Engineer: A phenylalanine sits at the very tip of the target chain, next to a proline. It belongs to a bacterial plasmid stabilization protein, and the design facing it is a 79-residue minibinder.

Target: MILKNVGSVPQTPIYLPEARNAVKKLPPAIKPSVKHGIERFINHPFDGKELVDELSSFRSIAIGKYRIIYMIIEKQRLIEIYFIGHRRDVYMSFKELLEKINKSPF

Starting binder: DEEFFEELMEVLLDLIYRLRVAEIFYKKALKKIKKADPSEREKLEKKAEAEFKKKVEQIIRKAAEFIAEIIEKYLKKSQ

The two are predicted to dock like this:
């Protein structure tokens, strides 16, 4: 077993600002299942799909029609959740967000 | 108390996000430079590094300004 937690603290999810806003905007009927799915994946964070090109530092996991974009910070035992969106446009929307943030320092 | 920590946490999370984005675009610039003319790579890399450091300093300075405002607000409530 390569990724066993031998007496160590589990990874802690941290929702970054856009992901927190996305959770608030989820339809009420979907919100519990998305939150439950996130709670399960934090025990197996490496199961997520690695993204490519400029997004190669990120992974995504599917929960129904939604996708969660996150980064594993192994040294600090954190999972930083960056974006949550519908599978149809999540990757393009995330790329657009990164460009916007990069051009606007605050 | 809880309001103070919530406001502080929001600034810290935004700081993390913006630092990650700055790092991503810096790494993207370095990848493009490696495909550039070998005679120009060192100059381009030094320029990209300087721009990255300036961006990081700007992000940290703005976060510090927000944190200072939050602390000032909290101290006034305790008067």
């Amino acid at each position: 077993m390569i990724l066993k937690n031998v007496g160590s603290v589990p990874q802690t999810p941290i929702y970054l600002p856009e992901a927190r806003n996305a959770v608030k905007k989820l339809p009420p009927a979907i919100k519990p299942s998305v939150k439950h799915g996130i709670e399960r994946f934090i025990n197996h964070p490496f199961d997520g799909k690695e993204l490519v090109d400029e997004l190669s530092s990120f992974r995504s996991i599917a929960i129904g029609k939604y996708r969660i974009i996150y980064m594993i910070i192994e040294k600090q035992r954190l999972i930083e959740i960056y974006f949550i969106g519908h599978r149809r446009d999540v990757y393009m929307s995330f790329k657009e967000l990164l460009e916007k943030i990069n051009k606007s320092p605050f | 108390d809880e309001e103070f920590f919530e406001e502080l946490m929001e600034v810290l999370l935004d700081l993390i996000y913006r630092l990650r984005v700055a790092e991503i675009f810096y790494k993207k610039a370095l990848k493009k430079i490696k495909k550039a003319d070998p005679s120009e790579r060192e100059k381009l890399e030094k320029k990209a590094e300087a721009e990255f450091k300036k961006k990081v300093e700007q992000i940290i300075r703005k976060a510090a300004e927000f944190i200072a405002e939050i602390i000032e607000k909290y101290l006034k409530k305790s008067q």

Analyst: That is the target's Phe106, which both binder helices touch, though the first helix makes most of the interface. Every structure and binding change here is computed by a prediction model, not measured. Each round is compared with the parent, the best design so far.

Engineer: Binder Val21, on the first helix, rests against the target's Leu98, Ile101 and Asn102. Does V21Y improve binding?

Analyst: No, predicted binding declines sharply, and the parent stays. The model cannot place this variant with confidence, so there are no contacts to read. A tyrosine ring is probably too large for the space valine fills.

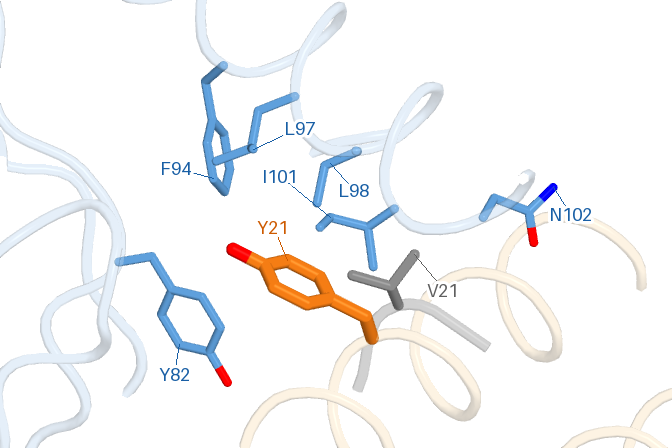
V21Y near target Leu98, Ile101 and Asn102, with the old side chain gray, the new one orange and target residues blue. Throughout, dashed lines are the polar contacts of just the one model drawn; the description keeps to bonds found in a majority of the models.

Engineer: Binder Asp14 grazes target Pro17 and Phe106. Binder Arg18 lies against target Ile101, Pro105 and Phe106 and hydrogen-bonds to the backbone of Ser104 and Pro105. What is the outcome of D14R with R18N?

Analyst: A predicted improvement, so this becomes the parent. Arg14 leans on target Pro17 and Phe106 and forms a salt bridge with Glu18. Asn18 fits against target Pro105 and Phe106, hydrogen-bonding to the latter's backbone. Removing an acid near a glutamate could help, as could a compact polar group at the chain end, but their effects cannot be separated.

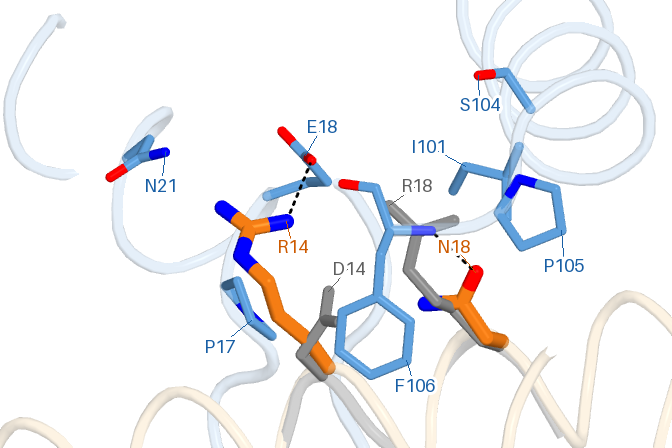
D14R and R18N with target Pro17, Glu18, Pro105 and Phe106.

Engineer: On the second helix, binder Ala63 and Phe66 both touch target Phe106. Does A63F with F66Y improve or worsen binding?

Analyst: Neither; the prediction looks neutral, and the parent stands. Both new rings contact that same phenylalanine, so the extra aromatic bulk reaches no new partner.

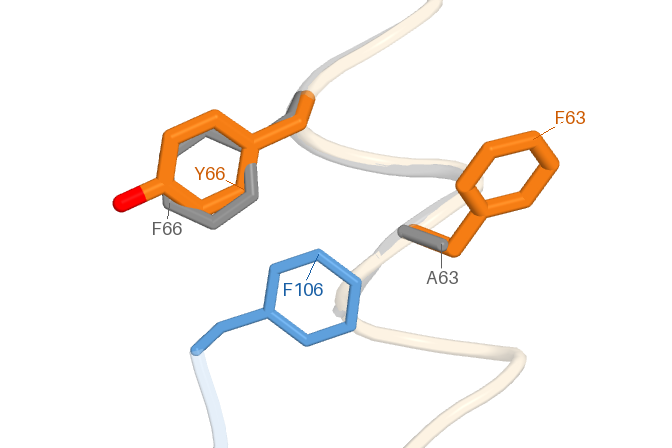
A63F and F66Y beside target Phe106.

Engineer: Binder Arg14 has its contacts with target Pro17, Glu18 and Phe106, and binder Asn18 with Pro105 and Phe106. Do R14K and N18G leave the target bound more firmly?

Analyst: No, just as firmly in the model, so neither is kept. Lys14 retains only target Phe106, while Gly18 merely brushes Ile101 and Pro105. The salt bridge and backbone hydrogen bond both disappear, which suggests neither is essential.

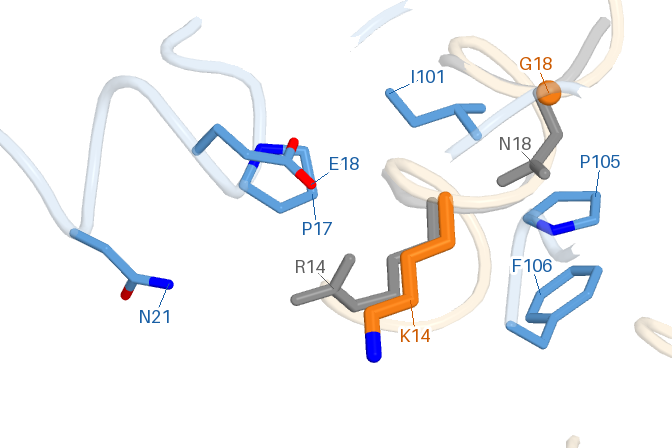
R14K and N18G with target Pro17, Glu18, Pro105 and Phe106.

Engineer: Binder Asn18 bonds to the target's chain end, and binder Val21 sits against target Leu98, Ile101 and Asn102. In what direction, if any, does N18Y with V21I move binding?

Analyst: Downward, by prediction, and the parent stays. Tyr18 covers target Ile101, Pro105 and Phe106 without the hydrogen bond, and Ile21 loses Asn102. Binder Tyr17 and Arg20 also lose their hydrogen bonds to target Tyr82. The added bulk may shift the helix, though either substitution could be responsible.

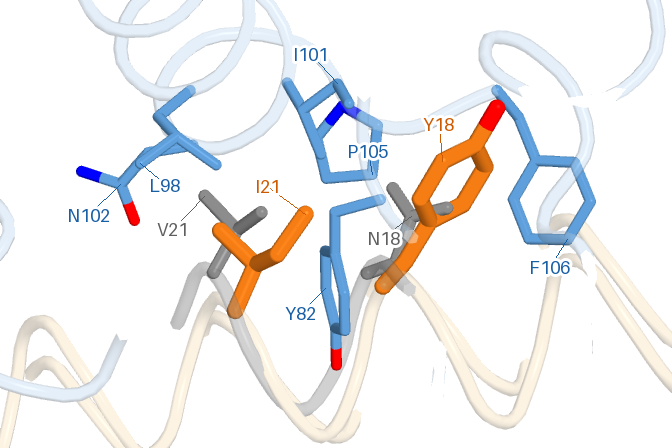
N18Y and V21I with target Tyr82, Leu98, Ile101 and Phe106.

Engineer: Further along the first helix, binder Ile24 touches only target Phe58. Would ordering I24V give me a better binder?

Analyst: Yes, a better one is expected, and it becomes the parent. Val24 is a carbon smaller, yet reaches target Glu54, Leu55, Phe58 and Leu98. Binder Lys27 gains contact with target Glu54 and a hydrogen bond to Ser57, and binder Lys28 pairs with target Glu99. The shorter side chain probably lets this stretch settle closer.

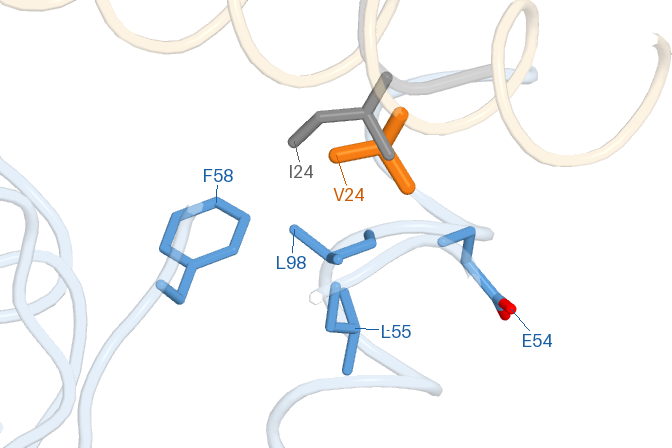
I24V among target Glu54, Leu55, Phe58 and Leu98.

Engineer: Binder Tyr17 contacts target Leu16, Glu18, Tyr82 and Ile101, with a hydrogen bond to the Tyr82 backbone. Binder Asn18 still meets target Pro105 and Phe106. Does Y17A with N18Y improve on the parent?

Analyst: No, computed binding falls steeply, and both are dropped. Ala17 hardly reaches target Leu16 and Tyr82, while Tyr18 lies on Ile101, Pro105 and Phe106. Binder Val24, Lys27 and Lys28 each lose a contact, hinting at a displaced helix. Alanine cannot be blamed by itself, since Tyr18 comes with it.

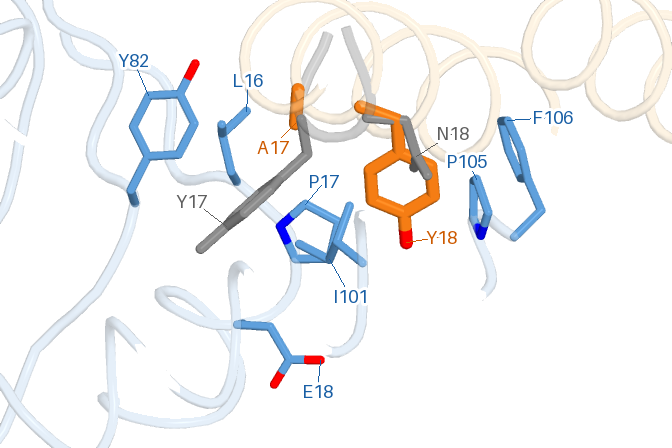
Y17A and N18Y with target Leu16, Tyr82, Ile101 and Phe106.

Engineer: Binder Arg14 now rests on target Pro17 and Phe106, and binder Ile16 on target Leu16. What comes of R14W with I16R?

Analyst: No meaningful shift is predicted, so the parent is unchanged. Trp14 spreads over target Pro17, Glu18, Ile101 and Phe106. Arg16 hydrogen-bonds to target Gln76 and forms a salt bridge with Glu80. The contacts don't explain why these additions bring no gain.

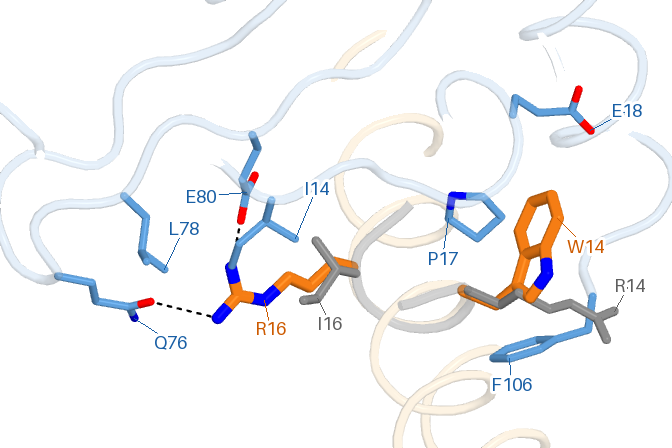
R14W and I16R with target Pro17, Gln76, Glu80 and Phe106.

Engineer: Binder Val11 just skims target Phe106, whose backbone is bonded to binder Asn18. Does V11A with N18Y help or hurt?

Analyst: It hurts badly in the prediction, and is discarded. Ala11 skims the ring much as valine does, and Tyr18 again trades the hydrogen bond for packing. Binder Val24 loses target Leu55, and binder Lys27 comes off target Glu54. Tyr18 is the likelier culprit, as it recurs in declining variants, though it is not isolated.

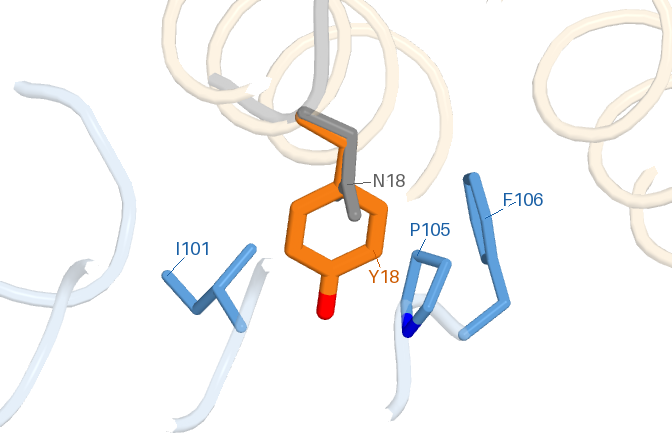
N18Y with target Ile101, Pro105 and Phe106.

Engineer: Binder Ile16 touches target Leu16, and binder Phe25 lies across target Leu98, Glu99 and Asn102. Is the target held more firmly with I16N and F25Q?

Analyst: No, far less firmly as modelled, so the parent remains. Asn16 hydrogen-bonds to target Glu80, but Gln25 keeps only Asn102, and binder Leu13 slips off target Pro17. Losing the ring's hydrophobic cover over target Leu98 is a plausible cause, although Asn16 may contribute.

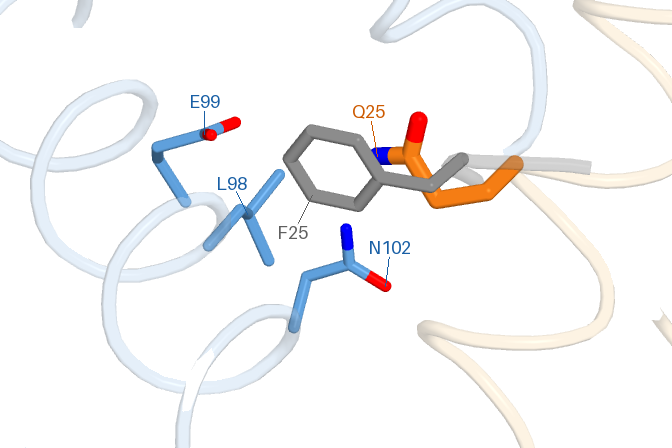
F25Q beside target Leu98, Glu99 and Asn102.

Engineer: Binder Lys31 forms a salt bridge with target Asp53, at the far end of the site from binder Asn18 and its partners, target Pro105 and Phe106. Which way does N18F with K31G move binding?

Analyst: Steeply downward in the model, and neither is kept. Phe18 contacts target Ile101, Pro105 and Phe106 but has no polar group to offer. Gly31 makes no lasting contact, and glycine tends to weaken helices, so both ends may suffer.

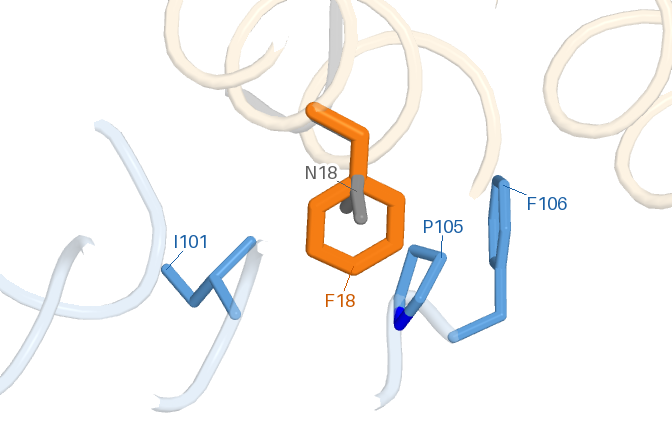
N18F with target Ile101, Pro105 and Phe106.

Engineer: Binder Asn18 meets target Pro105 and Phe106, and binder Val21 meets target Leu98, Ile101 and Asn102. Would N18I with V21I give me a better binder?

Analyst: No, a much worse one is expected, so the parent holds. Both isoleucines keep those neighbors, but the hydrogen bond at position 18 goes. Despite a few gains elsewhere, binder Val24, Lys27 and Lys31 lose packing against target Leu55, Glu54 and Asp53, respectively. The helix may be seated differently.

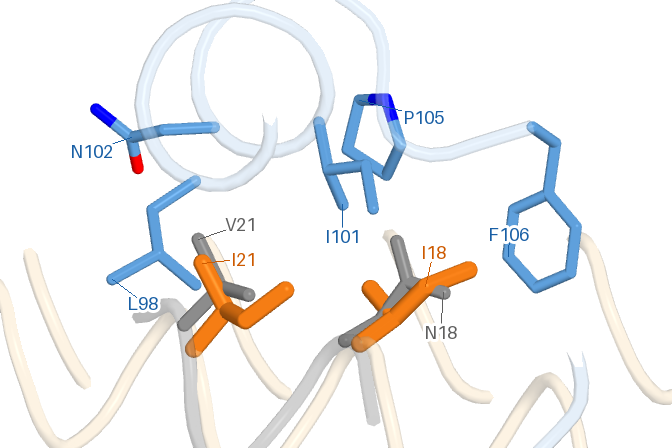
N18I and V21I with target Leu98, Ile101, Pro105 and Phe106.

Engineer: Take N18L alone, replacing the binder asparagine that bonds to the backbone of target Phe106. Does binding improve?

Analyst: No, predicted binding declines sharply, and the parent stays. Leu18 still touches target Pro105 and Phe106, but binder Arg14 loses target Pro17 and Phe106, and binder Ala63 also loses Phe106. This time position 18 is isolated. Since the glycine variant manages without the hydrogen bond, the likely problem is hydrophobic bulk against the target's polar chain end.

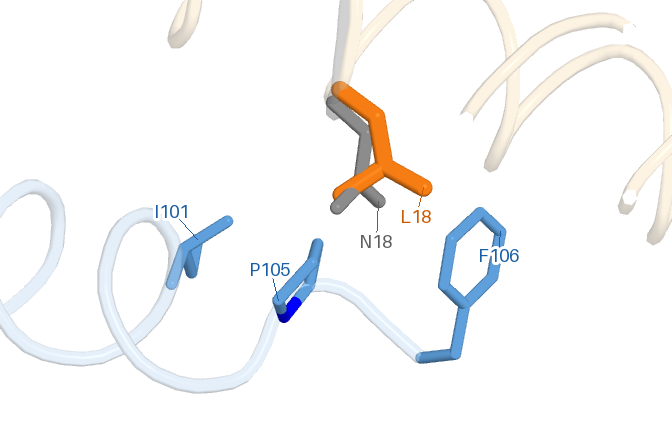
N18L with target Ile101, Pro105 and Phe106.

Engineer: Binder Leu13 rests on target Leu16 and Pro17, and binder Tyr17 bonds to the backbone of target Tyr82 while touching Leu16, Glu18 and Ile101. What is the outcome of L13N with Y17F?

Analyst: No meaningful computed shift, so neither carries forward. Asn13 keeps only target Leu16. Phe17 lacks the hydrogen bond but nestles among target Leu16, Tyr82, Phe94, Leu97, Leu98 and Ile101. Gains and losses may cancel, or both positions may simply be tolerant.

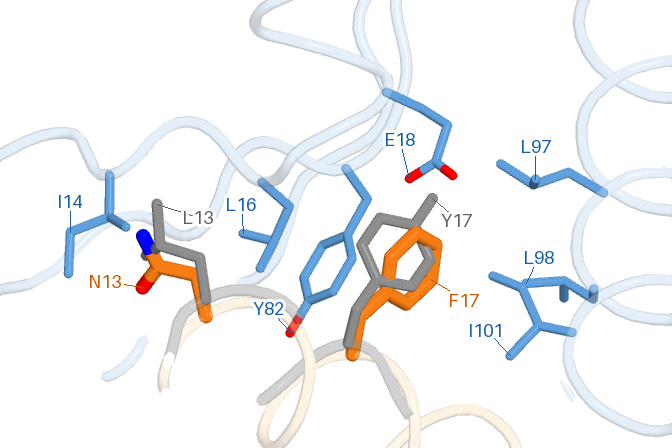
L13N and Y17F with target Leu16, Tyr82, Leu97 and Ile101.

Engineer: Binder Tyr17 keeps those contacts in the parent, and binder Lys31 pairs with target Asp53. Does Y17Q with K31R improve or worsen binding?

Analyst: It is predicted to improve it, making this the parent. Gln17 hydrogen-bonds to target Glu18 and touches Ile101, so a ring is not required there. Arg31 forms salt bridges with both target Asp53 and Glu54, and its broad charged tip plausibly suits adjacent acids. The credit belongs to the pair.

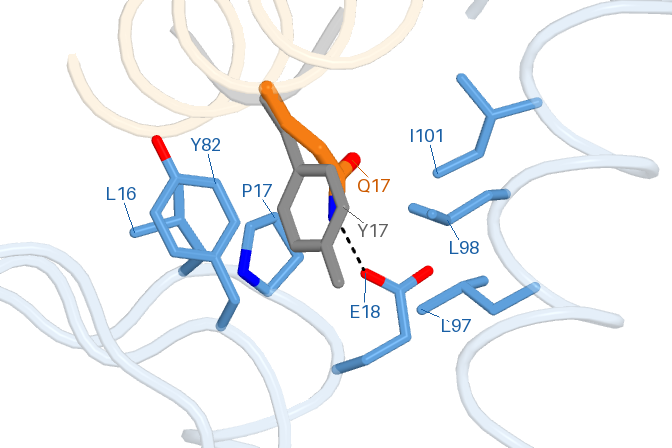
Y17Q with target Leu16, Glu18, Tyr82 and Ile101.

Engineer: Binder Glu10 touches target Pro17 and forms a salt bridge with Arg20. On the second helix, binder Lys55 hydrogen-bonds to the backbone of target Asn102. Do E10N and K55L leave the target bound more firmly?

Analyst: No, less firmly by prediction, and both are dropped. Asn10 has no persistent contact, and Leu55 only grazes target Asn102 and Pro105. Two polar links vanish together, and either loss could explain the decline.

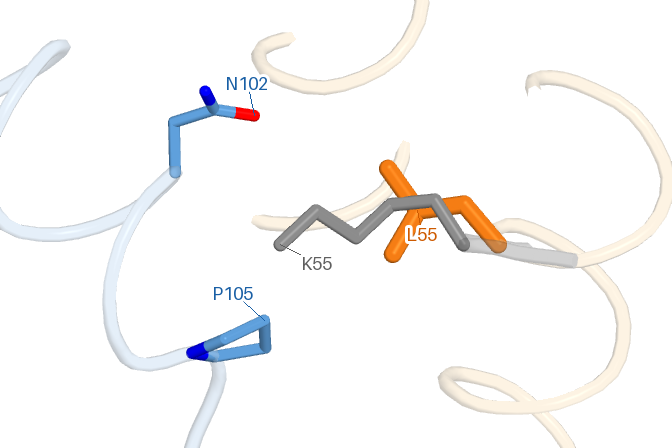
K55L near target Asn102 and Pro105.

Engineer: Which design comes out best overall?

Analyst: The one carrying D14R, Y17Q, R18N, I24V and K31R. It is predicted to bind far better than the start, with a confidently modelled interface.

Final binder: DEEFFEELMEVLLRLIQNLRVAEVFYKKALRKIKKADPSEREKLEKKAEAEFKKKVEQIIRKAAEFIAEIIEKYLKKSQ

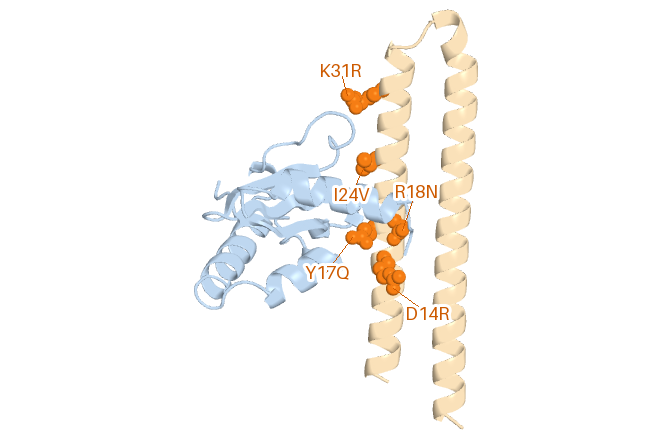
The final complex, with the target pale blue, the binder pale orange and side chains that differ from the start as orange spheres.

Engineer: So what does this target want from a binder?

Analyst: The predictions favor a closely seated helix with compact valines at binder positions 21 and 24, against target Leu98, Ile101, Leu55 and Phe58. They favor a small side chain at binder position 18, with asparagine able to bond to the backbone of target Phe106.

Around these, the best design sets binder Arg31 against target Asp53 and Glu54, binder Gln17 against target Glu18, and binder Arg20 against target Glu80 and Tyr82. Binder Phe25, Glu10 and Lys55 look worth keeping, though each changes only as part of a pair. Binder position 14 accepts arginine, lysine or tryptophan in the combinations tried.

The predictions argue against large hydrophobic side chains at binder position 18 and tyrosine at 21, and extra aromatic bulk on the second helix brings no computed gain.